Mutations in an antibody Fv directed at RNA polymerase subunit Rpo5

Target, DNA-directed RNA polymerase subunit Rpo5: MTKKFDVLTHDLVPNHILLTEEETQELLKRYSITRGQLPKIKSSDVVVKQIGAKPGDVLKIIRRSLTAGKAVAYRLVID

Starting Fv: VH: QVQLQQSGAELVKPGASVKLSCKASGYTFTSYEYNWVRQRPEQGLEWIGWIYPRNGQTQYNEKFKGKATLTTDTSSSTAYMQLSRLTSEDSAVYFCARELAVSGFAYWGQGTLVTVSA VL: DIVMTQSPATLSVTPGDRVSLSCRASQSIGDDLHWYQQKSHESPRLLIKYASELVSGIPSRFSGSGSGSDFTLSINSVEPEDVGVYYCQNDYDDPDTFGAGTKLELK

The site spans a stretch of Rpo5 from Asn15 to Leu19, a helix bearing Glu23, Glu26 and Arg30, and strands bearing Lys60, Arg64 and Lys70. The heavy chain initially covers the first stretch and Glu23, while acidic light-chain residues meet Arg30, Arg64 and Lys70. Numbering is sequential along each chain. All structures and binding effects come from computation, not measurement. Each trial is compared with the parent sequence, the best design up to that point.

In the first trial, heavy Y32I/Q57W has a strongly negative predicted effect and leaves no reliable pose. Heavy Tyr32 and Gln57 hydrogen-bond to the target backbone at Leu18 and Val13, respectively. Isoleucine has no polar group, and tryptophan may be too bulky to replace glutamine.

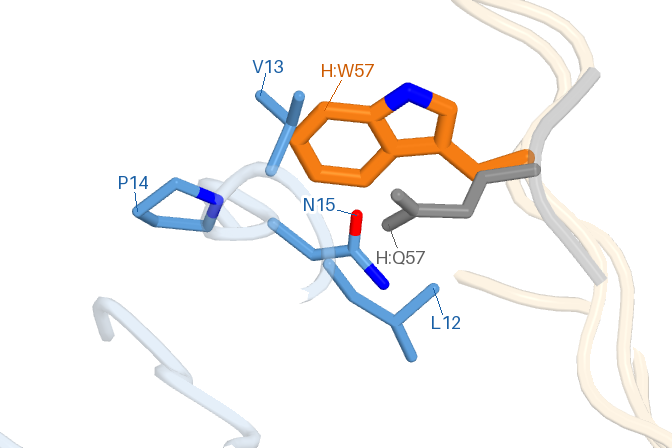
Heavy Q57W on the parent pose near target Leu12, Val13 and Asn15, with the old side chain gray, the new one orange and target residues blue. Each close-up shows one of several predicted models, with close polar atoms joined by dashes; the text counts only contacts that most of the models share.

Heavy Q57A/R98G sends computed binding sharply down, again without a dependable pose. The mutations remove the amide that bonds to target Val13 and Asn15 and the charge that pairs with target Glu23.

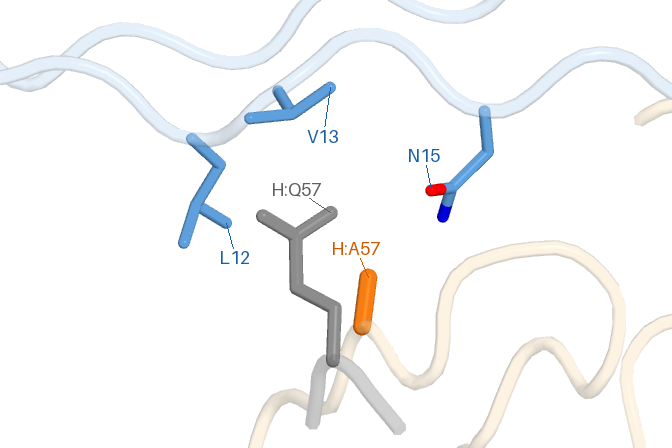
Heavy Q57A on the parent pose, with target Leu12, Val13 and Asn15.

With heavy Y107A and light D94E, computed binding goes up. Light Glu94 keeps the salt bridges to target Arg64 and Lys70, but packs against Lys70 instead of Arg64. Heavy position 107 makes no steady contact in either form. The pose shifts, and heavy Tyr32 trades its bond to target Leu18 for one to Glu23. The longer acid may suit the basic pair, although its contribution is not isolated. Both mutations enter the parent sequence.

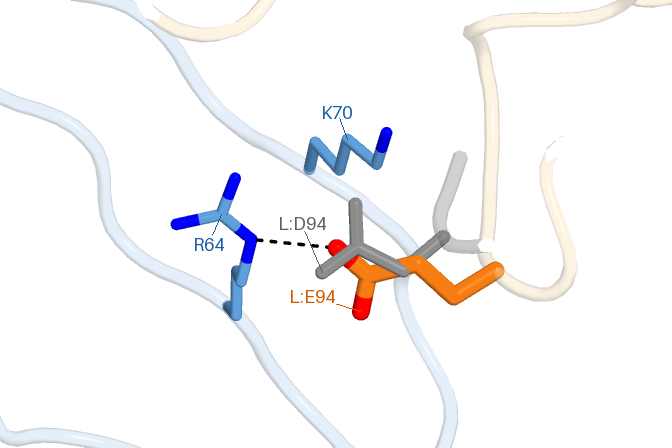
Light D94E with target Arg64 and Lys70.

The predicted effect of heavy W50Y/V102G is negative. Heavy Tyr50, in CDR-H2, adds a hydrogen bond to target Arg64. In CDR-H3, Gly102 keeps the backbone bond to target Lys60 but loses valine's packing against Ile62, Lys70 and Val72. The pose moves, and the lost nonpolar contact may outweigh the new bond.

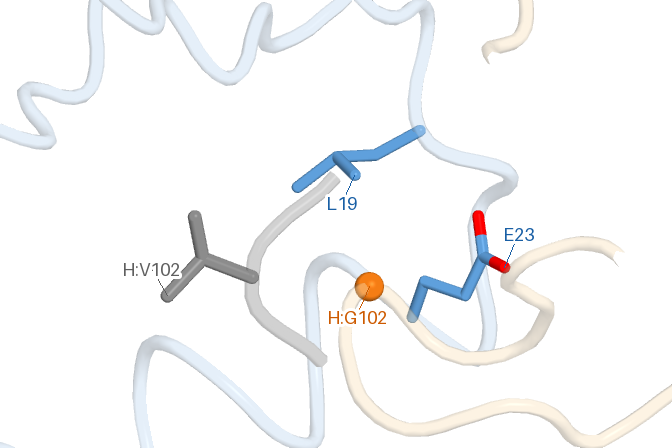
Heavy V102G near target Leu19 and Glu23, with the old binder laid onto the new pose.

Heavy Y52D/S103Y lowers computed binding steeply, and the pose becomes uncertain. Aspartate is probably too short to replace heavy Tyr52, which lies against target Asn15 and bonds to the His16 backbone. Heavy Ser103, which only grazes target Lys60, becomes much larger.

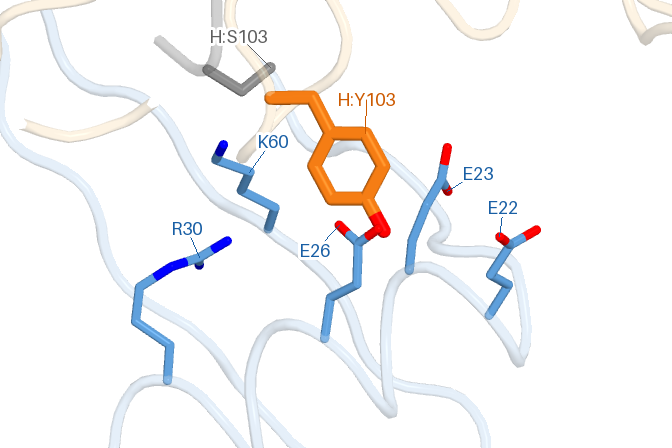
Heavy S103Y on the parent pose, with target Glu23, Glu26, Arg30 and Lys60.

When heavy S103Y is paired with light D96E, computed binding goes down. Heavy Tyr103 rests on target Glu26, and light Glu96 keeps the salt bridge to Lys70. In the shifted pose, heavy Leu100 and Ala101 lose packing on target Leu19 and Ile62. The milder decline suggests that Y52D contributes to the preceding result.

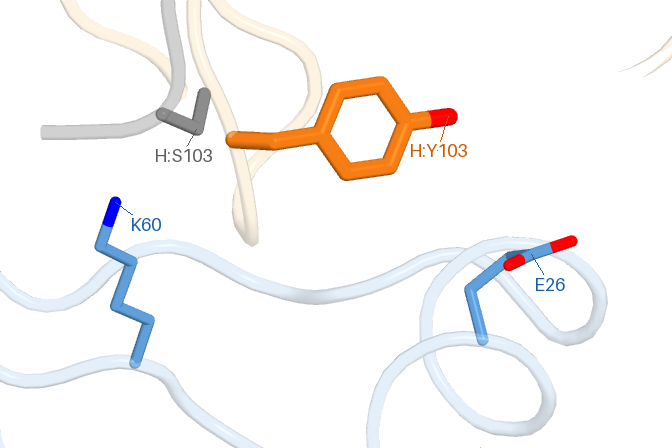
Heavy S103Y with target Glu26 and Lys60.

For heavy L100H/S103T with light Y92N/D93N, the predicted effect is strongly negative, and no clear pose emerges. In the parent, heavy Leu100 packs against target Leu19 and Glu23, light Tyr92 shares a backbone bond with Lys70, and light Asp93 touches Gly69. Both CDR3 loops change, so the cause cannot be localized.

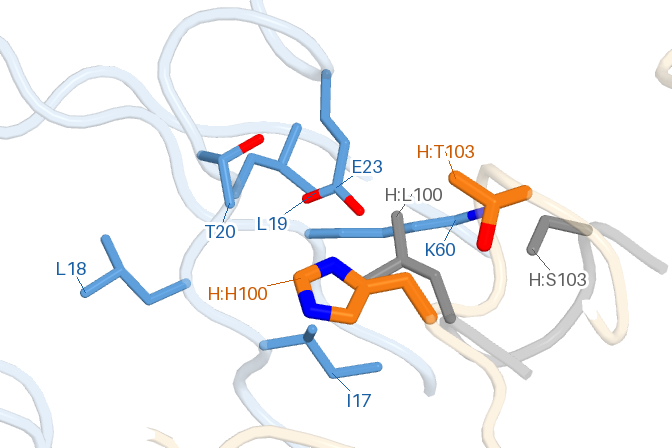
Heavy L100H/S103T with target Leu19, Thr20, Glu23 and Lys60.

Heavy Y27R/Y52R brings a large fall in computed binding, with no settled pose. Heavy Tyr27 has no steady target contact, so replacing the Tyr52 ring beside target Asn15 and His16 with a flexible cation is the likelier cause.

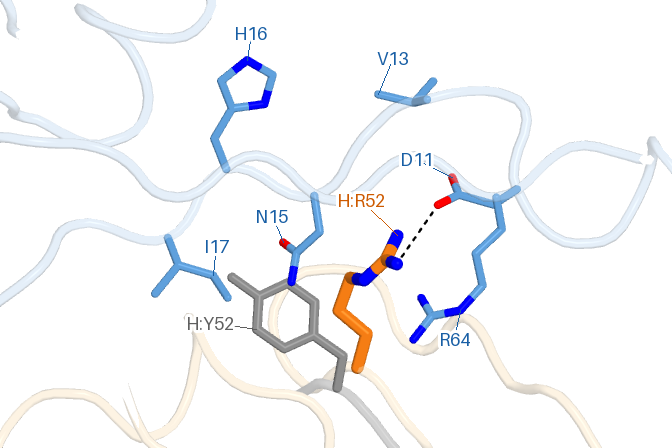
Heavy Y52R with target Asn15, His16, Ile17 and Arg64.

Computed binding drops far with heavy Y32W/Q57E. Heavy Trp32 packs against target Ile17 and Glu23 but lacks tyrosine's hydrogen bond to Glu23, while heavy Glu57 loses the bond to Asn15. The pose shifts, and the added packing apparently does not compensate.

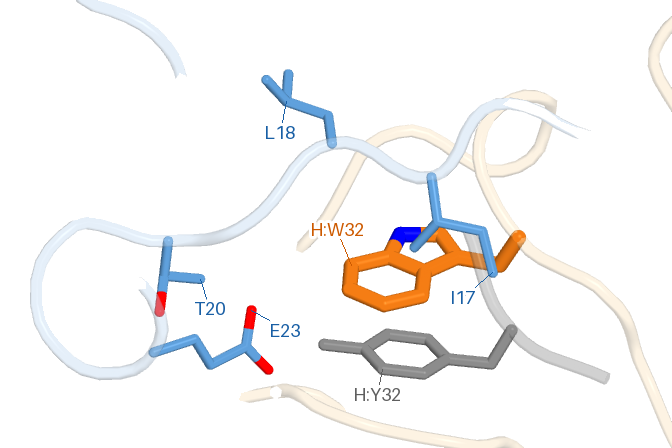
Heavy Y32W with target Ile17, Leu18, Thr20 and Glu23.

Heavy S31N/E33Q, in CDR-H1, has a strongly positive predicted effect. Heavy Asn31 packs against target Thr20, whereas serine only brushed Ile17. Heavy Gln33 gives up a salt bridge to target Arg64 and lies against Ile17, where a neutral amide is plausibly easier to bury than an acid. The pose rearranges, bringing heavy Trp50 onto target Asn15 and Ile17. Both mutations are carried forward.

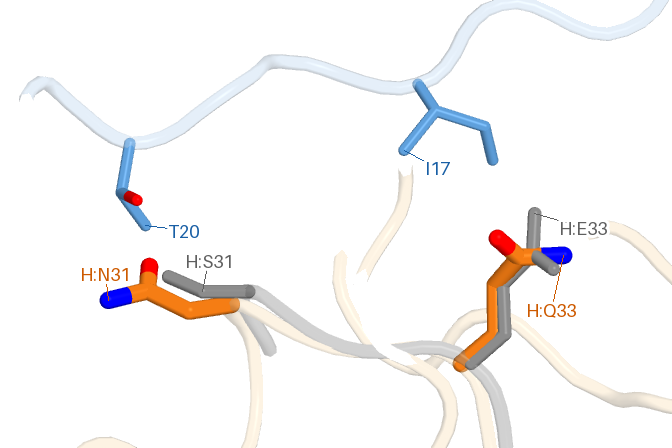
Heavy S31N/E33Q with target Ile17 and Thr20, the old binder laid onto the new pose.

Heavy V102I with light P95I takes computed binding down sharply. Heavy Val102 now sits among target Leu19, Glu23, Glu26, Leu27 and Tyr74. Isoleucine keeps these neighbors but loses the backbone bond to Arg30, suggesting a tight fit. Light position 95 makes no steady contact, but removing proline may alter CDR-L3, where Asp91 loses its backbone bond to target Lys70.

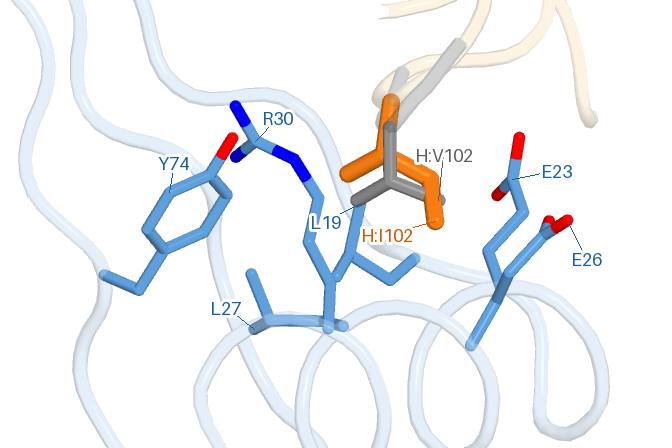
Heavy V102I with target Leu19, Glu23, Glu26, Leu27, Arg30 and Tyr74.

The predicted effect of heavy Y32R/Y52Q/G56S with light D96A is strongly negative. Heavy Arg32 leaves target Thr20 for Ile17, Leu18 and a salt bridge to Glu23. Heavy Gln52 meets target Asn15, abandoning tyrosine's packing on Ile17 and bond to the Leu18 backbone. Heavy Ser56 and light Ala96 make no steady contact. The new polar bonds seem not to offset the displaced pose.

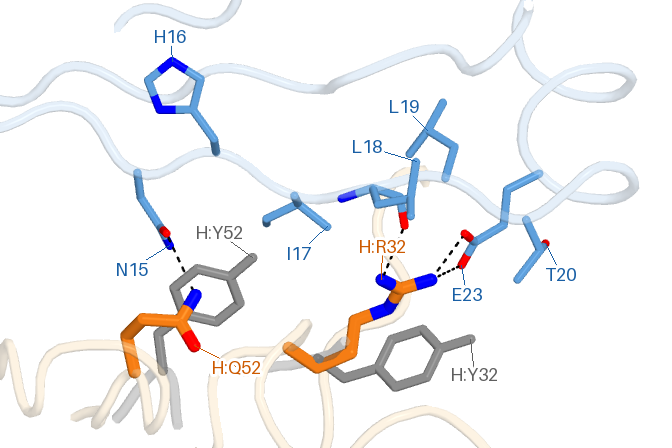
Heavy Y32R/Y52Q with target Asn15, Ile17, Leu18, Thr20 and Glu23, the old binder laid onto the new pose.

With heavy E99D and light D91N, computed binding falls steeply. Heavy position 99 has only marginal contact in either form. Light Asn91 loses both the salt bridge and the backbone bond to target Lys70, which suggests that the negative charge matters.

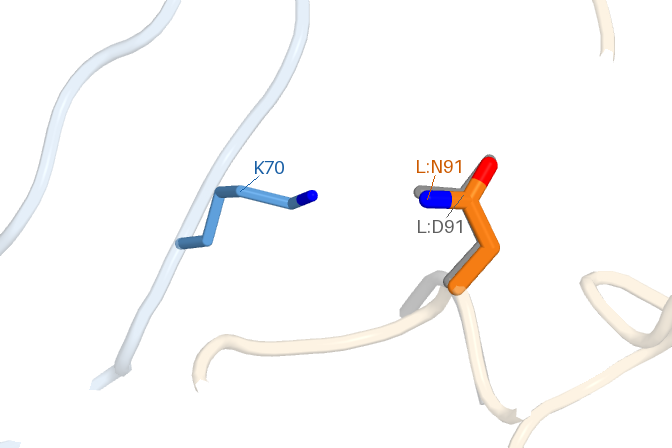
Light D91N with target Lys70.

Heavy Y52F/Q57L/L100F with light Y92V is strongly negative for predicted binding. Heavy Phe52 still packs against target Ile17 but has no hydroxyl to bond to Leu18, and heavy Leu57 loses the bonds to Asn15 and His16. Heavy Phe100 gains packing on target Glu23, while light position 92 stays peripheral. The pose shifts, perhaps because nonpolar side chains cannot anchor CDR-H2.

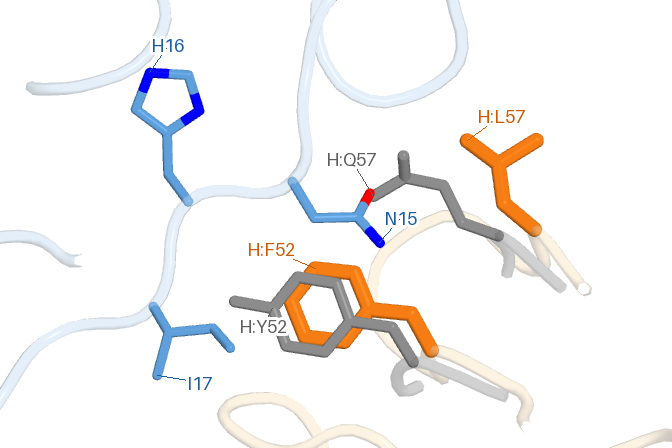
Heavy Y52F/Q57L with target Asn15, His16 and Ile17, the old binder laid onto the new pose.

Heavy Q33D with light D91F drives computed binding far down and yields no trustworthy pose. One mutation places a charge where glutamine meets nonpolar target Ile17, and the other removes an acidic partner of target Lys70. Either could be responsible.

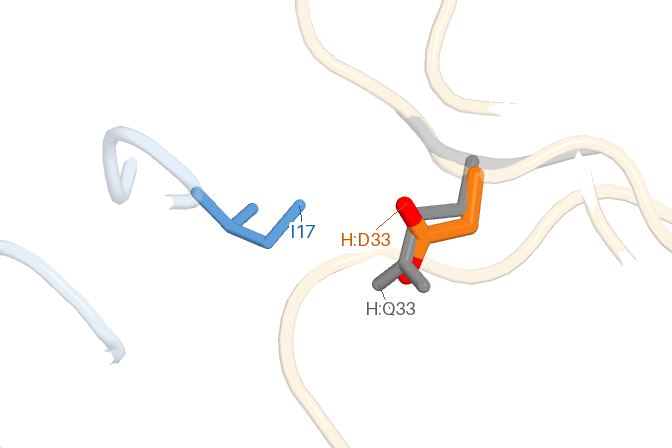
Heavy Q33D on the parent pose, with target Ile17.

For heavy Y52E/Q59R, the predicted effect is strongly negative and the pose is unresolved. Glutamate removes the ring that covers target Ile17. Arginine replaces an amide bonded to target Arg64 and probably repels that residue.

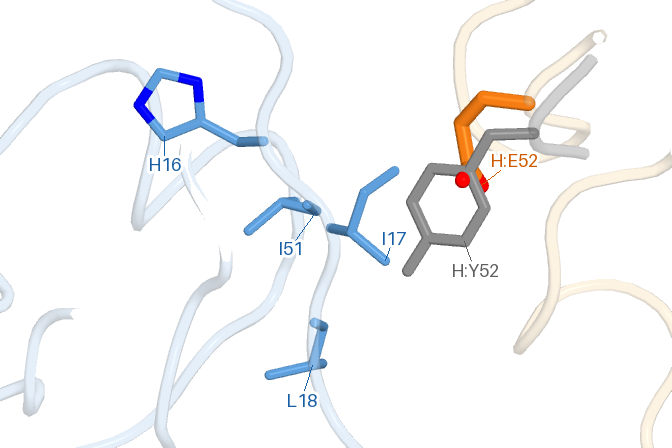
Heavy Y52E on the parent pose, with target His16, Ile17, Leu18 and Ile51.

Computed binding goes down with heavy Q57K/L100T. Heavy Lys57 bonds to the target Val13 backbone instead of Asn15 and His16, and heavy Thr100 packs against Glu23. Heavy Val102 loses contact with target Leu19, and heavy Trp50 with Ile17, which may contribute.

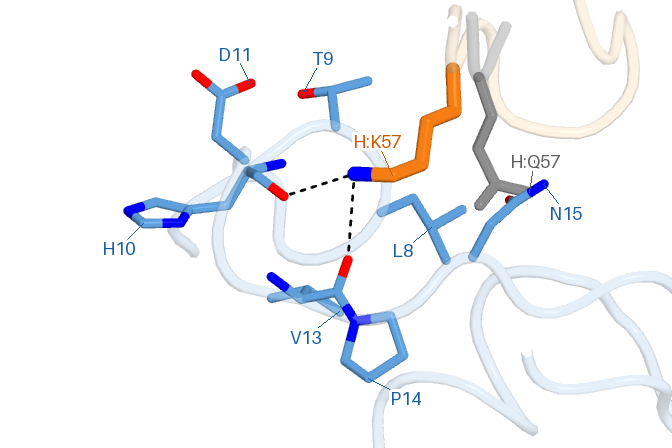
Heavy Q57K with target Val13, Pro14 and Asn15.

Heavy Q57D/L100S/A106D with light G30D has a positive predicted effect. Heavy Asp57 keeps the hydrogen bond to target Asn15, though not the one to His16. Heavy Ser100 forms a hydrogen bond to target Glu23, which leucine scarcely reached. Heavy Asp106 and light Asp30 make no steady contact, and some packing on target Ile17, Thr20 and Tyr74 is lost. The serine bond is a plausible but unisolated source of the gain, and all these mutations are kept.

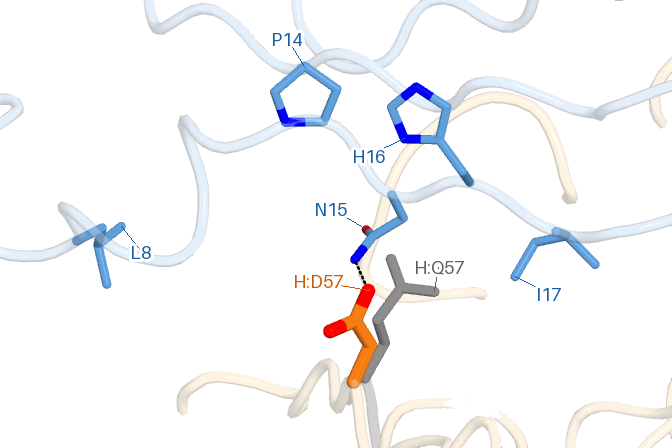
Heavy Q57D with target Asn15, His16 and Ile17.

This design is the best overall, with a confidently modelled interface and computed binding far above that of the start. It carries heavy S31N/E33Q/Q57D/L100S/A106D/Y107A and light G30D/D94E.

Final Fv: VH: QVQLQQSGAELVKPGASVKLSCKASGYTFTNYQYNWVRQRPEQGLEWIGWIYPRNGDTQYNEKFKGKATLTTDTSSSTAYMQLSRLTSEDSAVYFCARESAVSGFDAWGQGTLVTVSA VL: DIVMTQSPATLSVTPGDRVSLSCRASQSIDDDLHWYQQKSHESPRLLIKYASELVSGIPSRFSGSGSGSDFTLSINSVEPEDVGVYYCQNDYDEPDTFGAGTKLELK

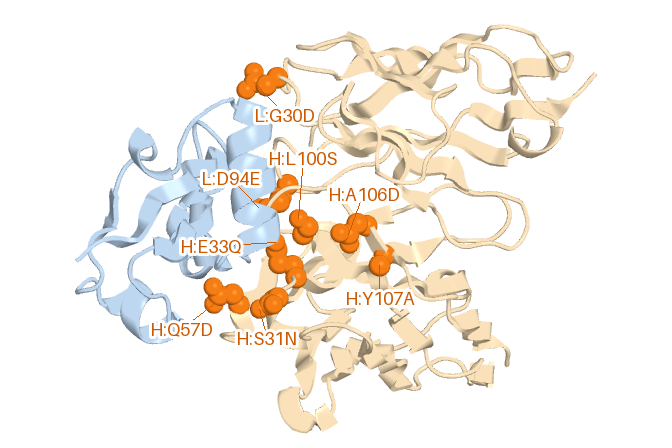
The final complex, with the target pale blue, the binder pale orange and side chains that differ from the start shown as orange spheres.

Although no mutation is tested alone, the predictions favor a consistent pattern. Along target Asn15 to Thr20, they favor neutral amides at heavy 31 and 33, a hydrogen-bond partner for Asn15 at heavy 57, and heavy Tyr52, whose ring covers Ile17 and whose hydroxyl reaches the Leu18 backbone. Against the helix, they favor compact, nonpolar heavy Val102 and small hydroxyl side chains at heavy 100 and 103 for Glu23 and Glu26. Light Lys49 and Glu53 pair with target Glu26 and Arg30, though neither is varied. Target Arg64 and Lys70 are best met by acids, light Glu94 and Asp91. The predictions argue against replacing heavy Tyr32 or Tyr52, resizing heavy Val102, neutralizing light Asp91, or placing a positive charge beside target Arg64.